Mutating a minibinder against a PemK/MazF family toxin

The target is a type II toxin-antitoxin system toxin of the PemK/MazF family, from Hyphomicrobiales, and the sequence may represent one domain of it.

Target sequence: MVTSNATPNSWDVIIVPFPYSERLAEKRRPALVVSGDKLHQDGFVWIVMITGAGKPPRNGDLIIGDLASTGLPGASMVRTSKLATVEPDRILRRTGNLASGERANVSKAIQDFLAAG

Starting design: MSLTAKFLLGLGKSYLNSFPKSKRKEAKKIFKKYRKKARKNPDDEKYNEKAYRELGKDLNKALR

The two are predicted to dock like this:
């Protein structure tokens, strides 16, 4: 069992509360860990949100092909445009991970959104 | 072109090979179906949003 005190592994699929600064909704949402150990050692985790396939798509959305590894109940997309920083104590649970063959596409999509140097 | 049509037209190009091998054939059929729907109505966002929701149902059957 991975506790909320433990740092997650890169590419873990986790459940986090969805924070709204202007709303009281405390919804639990799946997210994908996209950061590595250097950031995790400093107590921060970068995530991108995961959304169901029924919601309108956005640029950078990637369909998850291997749902079994993620533990998600249905067709889902990684929404790479919805990047956030969370601390490990915000992680409610881990459901699985993104299959290794799908990880590079996520990294590429995030890189495509970063400002050019 | 509608935003949803743009997404549907891109189905199966770069990431189908990252899908589990056992599921690629059915996913390819599904992606082809929805690319065709988008090509037929490229400017109709309402039509393509409906097609996108149907895509989600087909994927739920195929990828579970």
């Amino acid at each position: 069992m991975v506790t909320s005190n433990a740092t997650p592994n890169s590419w873990d699929v986790i459940i986090v509360p969805f924070p709204y600064s202007e709303r009281l909704a405390e919804k639990r949402r799946p997210a994908l860990v996209v950061s590595g150990d250097k950031l995790h050692q400093d107590g921060f985790v970068w995530i991108v949100m995961i959304t169901g396939a029924g919601k309108p798509p956005r640029n950078g959305d990637l369909i998850i092909g291997d749902l079994a590894s993620t533990g998600l109940p249905g067709a889902s997309m990684v929404r790479t445009s919805k990047l956030a920083t969370v601390e490990p104590d915000r992680i409610l649970r881990r459901t699985g991970n993104l299959a290794s063959g799908e990880r590079a596409n996520v990294s590429k999509a995030i890189q495509d959104f970063l400002a050019a140097g | 072109m509608s935003l949803t049509a743009k997404f549907l037209l891109g189905l199966g190009k770069s990431y189908l090979n990252s899908f589990p091998k056992s599921k690629r054939k059915e996913a390819k059929k599904i992606f082809k179906k929805y690319r065709k729907k988008a090509r037929k109505n490229p400017d109709d966002e309402k039509y393509n949003e409906k097609a996108y929701r149907e895509l989600g149902k087909d994927l739920n059957k195929a990828l579970r």

The starting design is a 64-residue, four-helix minibinder. Its F7, Y15, F19, F31 and L59 gather around I63, on a strand of the target. Binder T4 and F7 rest on P57 in a target loop, while binder Y52 lies along that loop, hydrogen-bonds to the backbone of target A53 and K55, and reaches target M77. At the margins, binder S18 meets target E102, P20 meets target G65 and D66, and N60 hydrogen-bonds to the backbone of target A75.

All structures and binding effects here are computed and would need experiments to confirm them. Each variant is made from the running best, initially the starting design, and compared with it. Mutated positions always belong to the binder.

1. The mutations are L to F at position 11, a loop residue that grazes target I63, and F to I at position 31, which rests against I63 from helix 3. The predicted outcome is a large loss of binding, and both are dropped. No reliable placement on the target emerges. Moving a ring from one position to the other may upset the fit around I63, though either mutation could be responsible.

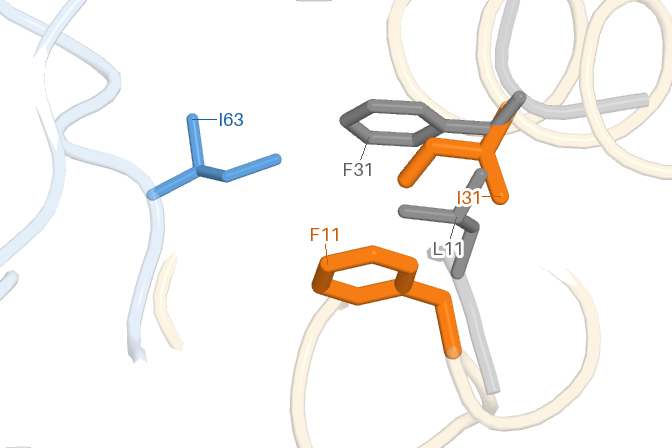
L to F at position 11 and F to I at position 31 near target I63, with old side chains gray, new ones orange and target residues blue. In every panel, a dashed line is a polar contact in that particular model; the text follows the consensus of the predictions, so the two can differ.

2. This variant changes L to N at position 11, beside target I63, and Y to M at position 52, the helix 4 residue spanning target A53 to P57 and M77. Against the running best, it wins on predicted affinity by a wide margin and takes its place. N11 makes no lasting contact, and M52 keeps only target P57 and M77. Binder Y15 gains a hydrogen bond to the target I63 backbone, and E49 meets target P56. Flexible methionine may let the binder settle better, but the two mutations cannot be credited separately.

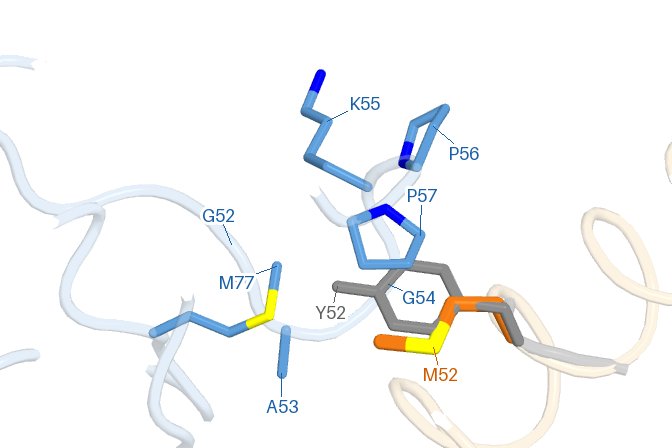
Y to M at position 52, beside target A53 to P57 and M77.

3. Next come F to L at position 19, a loop residue lying on target G65, and M to F at position 52, which contacts target P57 and M77. Relative to the running best, the pair makes a far poorer predicted binder and is discarded. The binding mode becomes uncertain. A flat ring can lie close against glycine, which has no side chain, and leucine may do this less well.

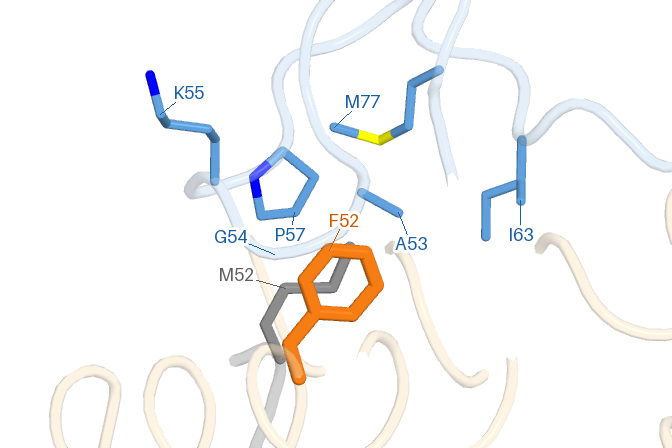
M to F at position 52, with target A53, P57, I63 and M77.

4. The mutations are F to Y at position 31, against target I63, and M to H at position 52, against target P57 and M77. Much weaker binding is computed, and neither is kept. There is no dependable model of the complex. Both add polar groups at nonpolar contacts, where they may lack hydrogen-bond partners.

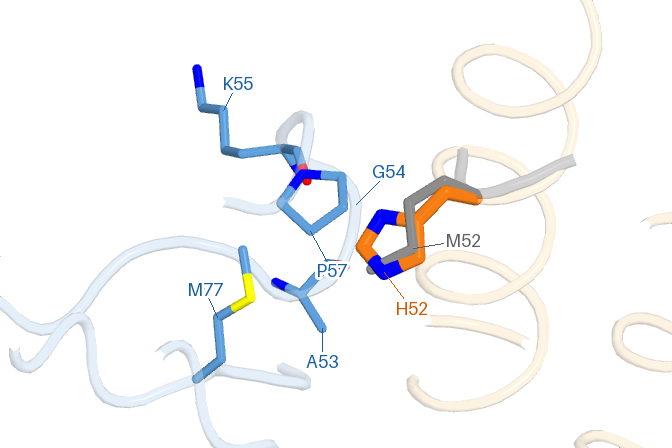
M to H at position 52, near target P57 and M77.

5. This variant carries F to H at position 19, over target G65, and L to V at position 55, a helix 4 residue that brushes target I63. The outcome is a large predicted loss of binding, so the running best stands. The model cannot position the variant with confidence. Histidine is more polar than phenylalanine, and valine suits helices less well than leucine; either could contribute.

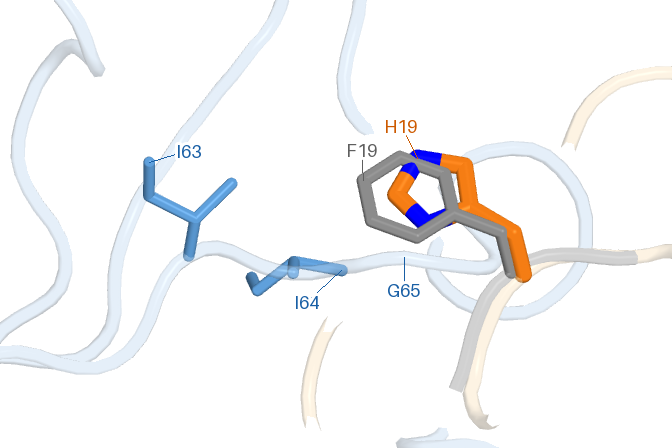
F to H at position 19, beside target I63, I64 and G65.

6. Three mutations are combined: S to D at position 22, in helix 3 without steady target contact; L to F at position 55, at the edge of target I63; and N to D at position 60, hydrogen-bonded to target A75. The variant loses heavily on predicted affinity and is set aside. Its placement is unresolved, leaving no contacts to explain the loss, although crowding by F55 is possible.

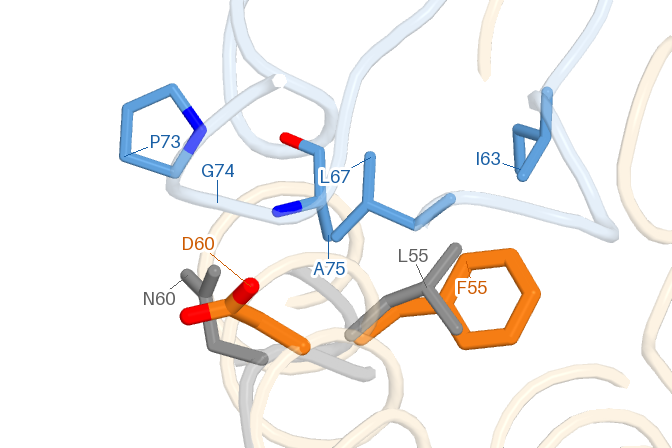
N to D at position 60 and L to F at position 55, laid onto the earlier design's pose near target I63 and A75.

7. Here M to Y at position 52, which contacts target P57 and M77, accompanies N to D at position 60, beside target A75. These make the design a much poorer binder in the prediction, and the variant is dropped. No convincing binding mode is found. The result is consistent with methionine having helped in variant 2, but the aspartate prevents a clean test.

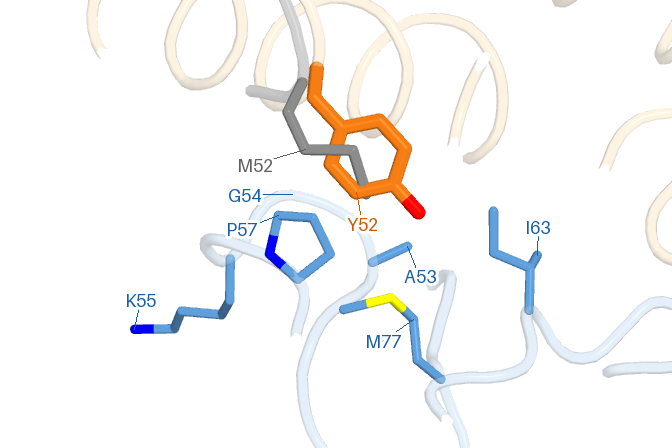
M to Y at position 52, laid onto the earlier design's pose near target A53, P57 and M77.

8. The mutations are Y to Q at position 15, in helix 2, and N to D at position 60. Y15 lies against target L62 and I63 and hydrogen-bonds to the I63 backbone, while N60 bonds to the target A75 backbone. Tighter binding is computed, and this variant becomes the running best. Q15 only skims I63, and D60 retains the A75 bond. Binder F7 regains target M77, and M52 reaches target G54, suggesting that the binder seats itself slightly differently. Aspartate at position 60 is evidently acceptable here, so it is unlikely to explain the previous two losses alone.

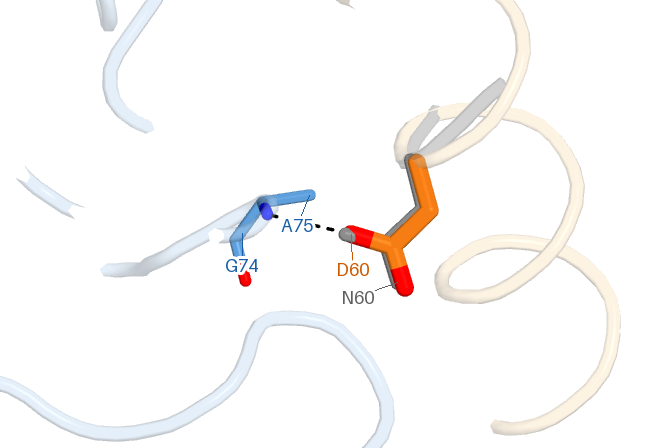
N to D at position 60, next to target G74 and A75.

9. This variant changes F to Y at position 7, which contacts target P57, D61, I63 and M77 from helix 1, and G to T at position 56, in helix 4 close to target A53, G54 and A75. The predicted outcome is a large loss, and both are dropped. Y7 hydrogen-bonds to the target D61 backbone, and T56 to that of A53 and G54. However, Y7 leaves target I63 and M77, and binder M52 also leaves M77. The new bonds apparently cannot repay the lost nonpolar packing.

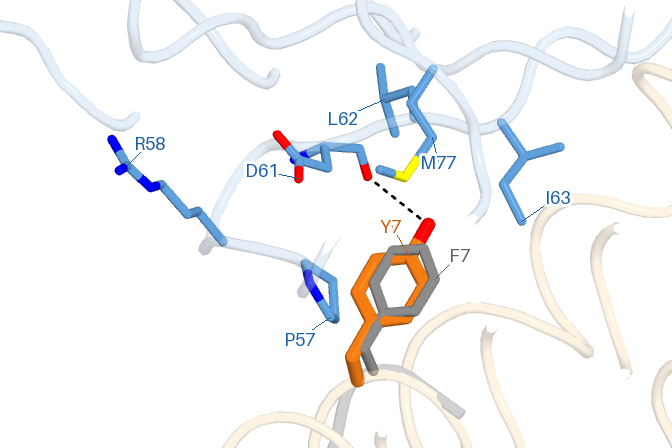
F to Y at position 7, among target P57, D61, I63 and M77.

10. The mutations are F to Y at position 31 and L to S at position 59, both against target I63, with E to M at position 49, which grazes target P56. Against the running best, the variant loses badly on predicted affinity and is discarded. No trustworthy complex is modelled. Two of the hydrophobic residues covering I63 become more polar, one also much smaller, which plausibly undermines the cluster.

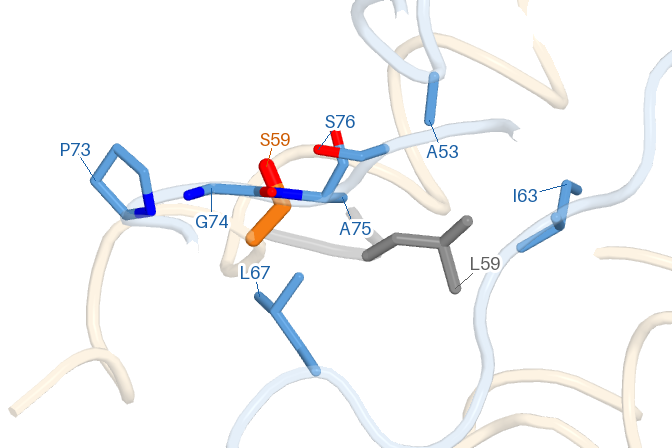
L to S at position 59, laid onto the earlier design's pose near target I63, L67 and A75.

11. Helix 4 receives E to T at position 49, near target P56; L to I at position 59, on target I63; and L to F at position 63, on target L67 and A75. The result is a poorer predicted binder, which is not kept. T49 still grazes P56, and I59 holds I63 while adding A75, but F63 has no stable contact. The ring may fit poorly where leucine bridged L67 and A75.

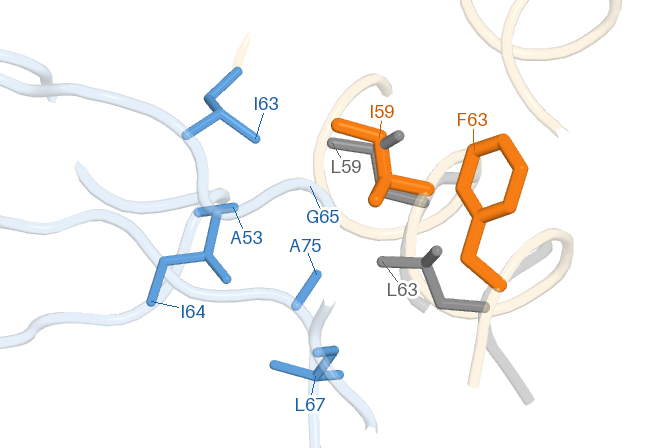
L to I at position 59 and L to F at position 63, with target I63, L67 and A75.

12. This variant combines T to M at position 4, on target P57; F to T at position 19, on target G65; and M to S at position 52, on target G54, P57 and M77. Far weaker binding is computed, and the running best remains. M4 keeps P57, but T19 and S52 make only glancing contacts. Binder L3 and N11 gain contacts around target R58 to D61, while L59 loses target I63 and L63 loses target L67. The smaller side chains probably leave gaps that let the binder shift.

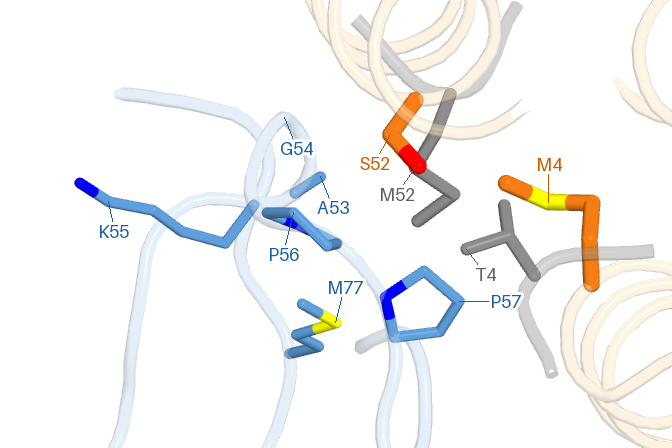
M to S at position 52 and T to M at position 4, around target A53 to P57 and M77.

13. The mutations are M to W at position 52, on target G54, P57 and M77, and R to E at position 53, which brushes target G54. The predicted outcome is no real change in binding, and neither is carried forward. E53 remains peripheral. W52 keeps the methionine's contacts, adds target I63, and hydrogen-bonds to the backbone of target A53 and K55. Binder F7, however, trades target D61, I63 and M77 for R58 and N59. A large ring can therefore fit, but its gains may be cancelled by displacing F7.

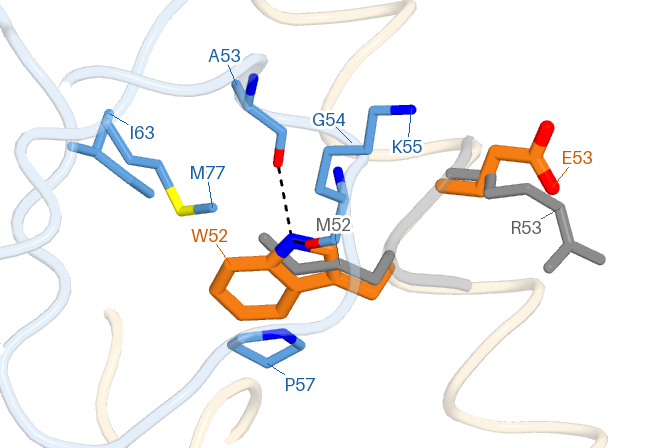
M to W at position 52 and R to E at position 53, with target A53, G54, K55, P57, I63 and M77.

14. Next are G to V at position 56, close to target A53, G54 and A75, and L to I at position 63, on target L67 and A75. The variant loses by a large margin on predicted affinity and is dropped. V56 presses on A53 and G54, while binder M52 loses target G54, P57 and M77. The new isoleucine only skims target G65 and L67. As with threonine, added bulk at position 56 may hold helix 4 away from the loop.

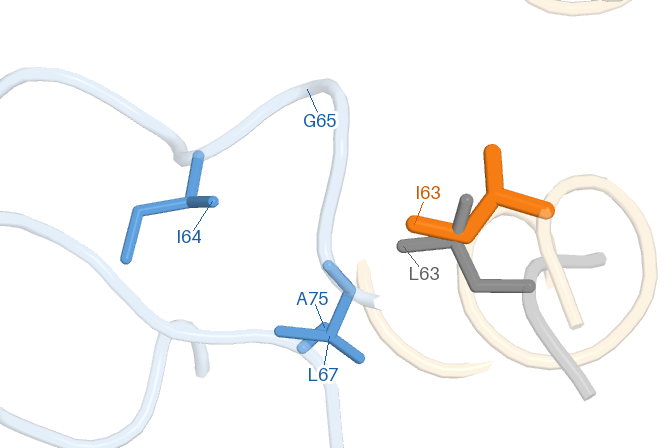
L to I at position 63, near target G65, L67 and A75.

15. This variant has M to F at position 52, on target G54, P57 and M77, and G to A at position 56, beside target A53. Relative to the running best, it is a poorer predicted binder and is set aside. F52 contacts target A53, K55, P57, I63 and M77, and A56 meets A53, but binder F7 loses M77. The two rings may compete for space, and even a methyl group at position 56 may be unwelcome.

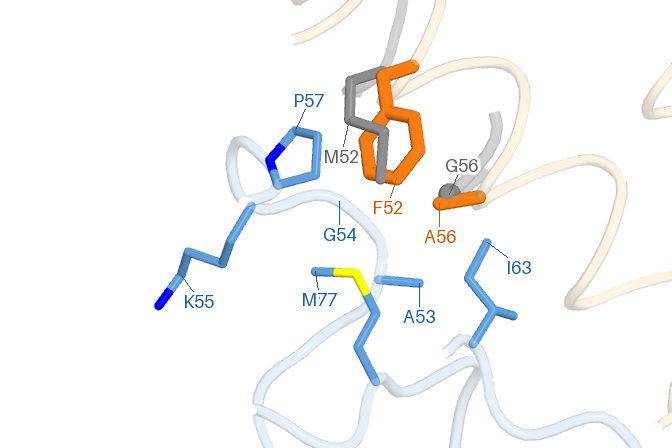
M to F at position 52 and G to A at position 56, with target A53, K55, P57, I63 and M77.

16. The mutations are R to P at position 53 and L to A at position 55, which lightly touch target G54 and I63, respectively. Weaker binding is computed, so neither is retained. P53 still brushes G54, A55 has no steady contact, and binder M52 loses target M77. Proline lacks the backbone NH that a helix needs and may distort helix 4, while alanine may leave a gap.

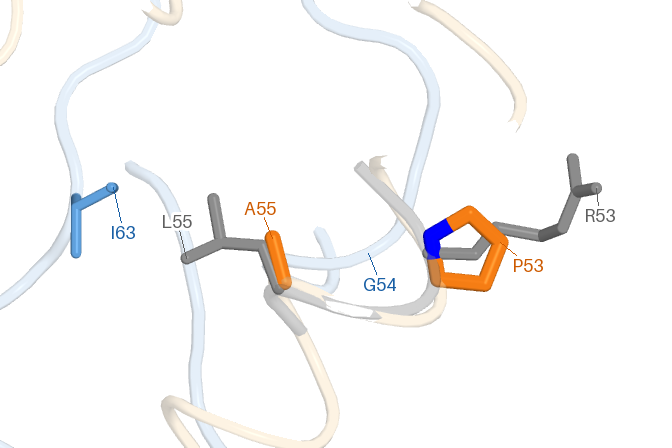
R to P at position 53 and L to A at position 55, near target G54 and I63.

17. Three lightly engaged residues change: Q to M at position 15, by target I63; E to D at position 49, by target P56; and R to L at position 53, by target G54. The outcome is a predicted loss of binding, and the variant is discarded. M15 and binder F19 now rest on I63, D49 rests on P56, and L53 stays marginal, while binder F7 loses target M77. These mostly added contacts do not explain the loss.

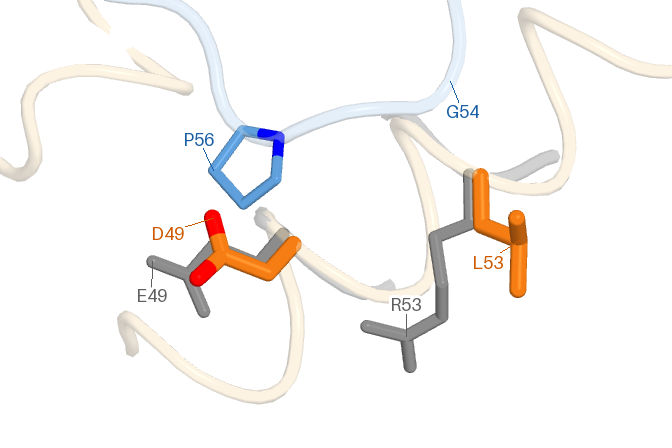
E to D at position 49 and R to L at position 53, beside target G54 and P56.

18. The mutations are L to I at position 16, which has no steady target contact; S to L at position 18, against target E102; and M to Q at position 52, on target G54, P57 and M77. The variant wins on predicted affinity and becomes the running best. I16 stays clear of the target, and L18 lies against E102. Q52 gives up M77 but keeps G54 and P57 and hydrogen-bonds to the target A53 backbone. Glutamine offers methionine's reach with a polar tip, which may suit this loop, although the other mutations may share the credit.

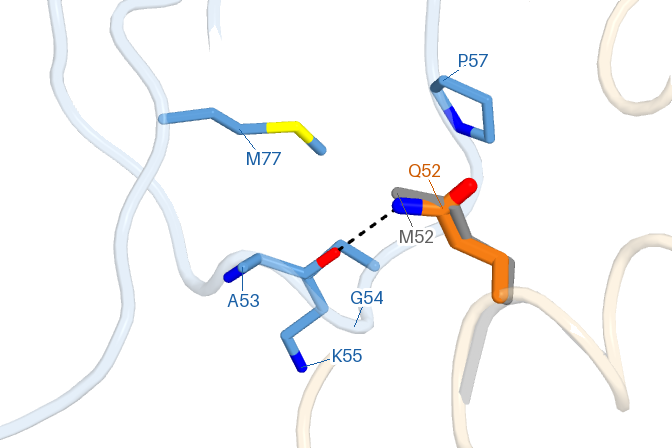
M to Q at position 52, with target A53, G54, P57 and M77.

The best design overall is variant 18, which has a confidently modelled interface and is predicted to bind far better than the starting design. It carries N11, Q15, I16, L18, Q52 and D60.

Final design: MSLTAKFLLGNGKSQINLFPKSKRKEAKKIFKKYRKKARKNPDDEKYNEKAQRELGKDLDKALR

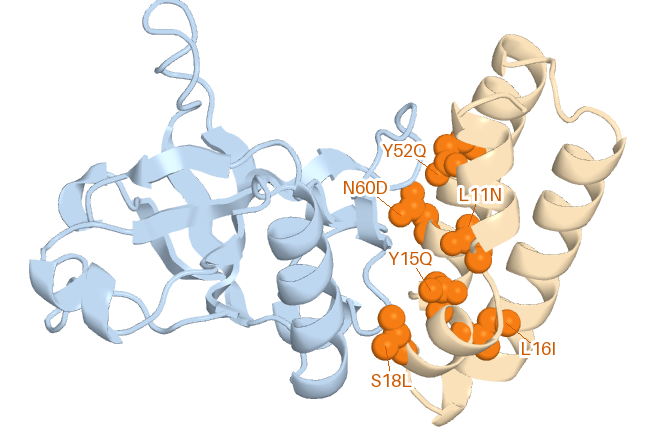
The final complex, with the target pale blue, the binder pale orange and side chains that differ from the start as orange spheres.

Since every variant combines mutations, the preferences at single positions are inferences. The predictions favor a hydrophobic cluster around target I63, supplied by binder F7, F31 and L59, with F7 also covering target P57. They favor keeping binder F19 on target G65, L55 near target I63, and L63 across target L67 and A75. At the margins, binder D60 bonds to the target A75 backbone, L18 meets target E102, and position 15 can be a polar glutamine.

Along the target loop from A53 to P57, the predictions favor a long, flexible, unbranched side chain at position 52, either glutamine or methionine, and glycine at position 56. Rings at position 52 bring no predicted improvement, though the tryptophan variant ties. The changes to avoid are those that accompany predicted losses: polar groups at positions 7, 31 and 59, replacement of F19, bulk at position 56, serine at position 52 and proline within helix 4. Extra contacts or hydrogen bonds appear to count for little when they disturb the existing packing.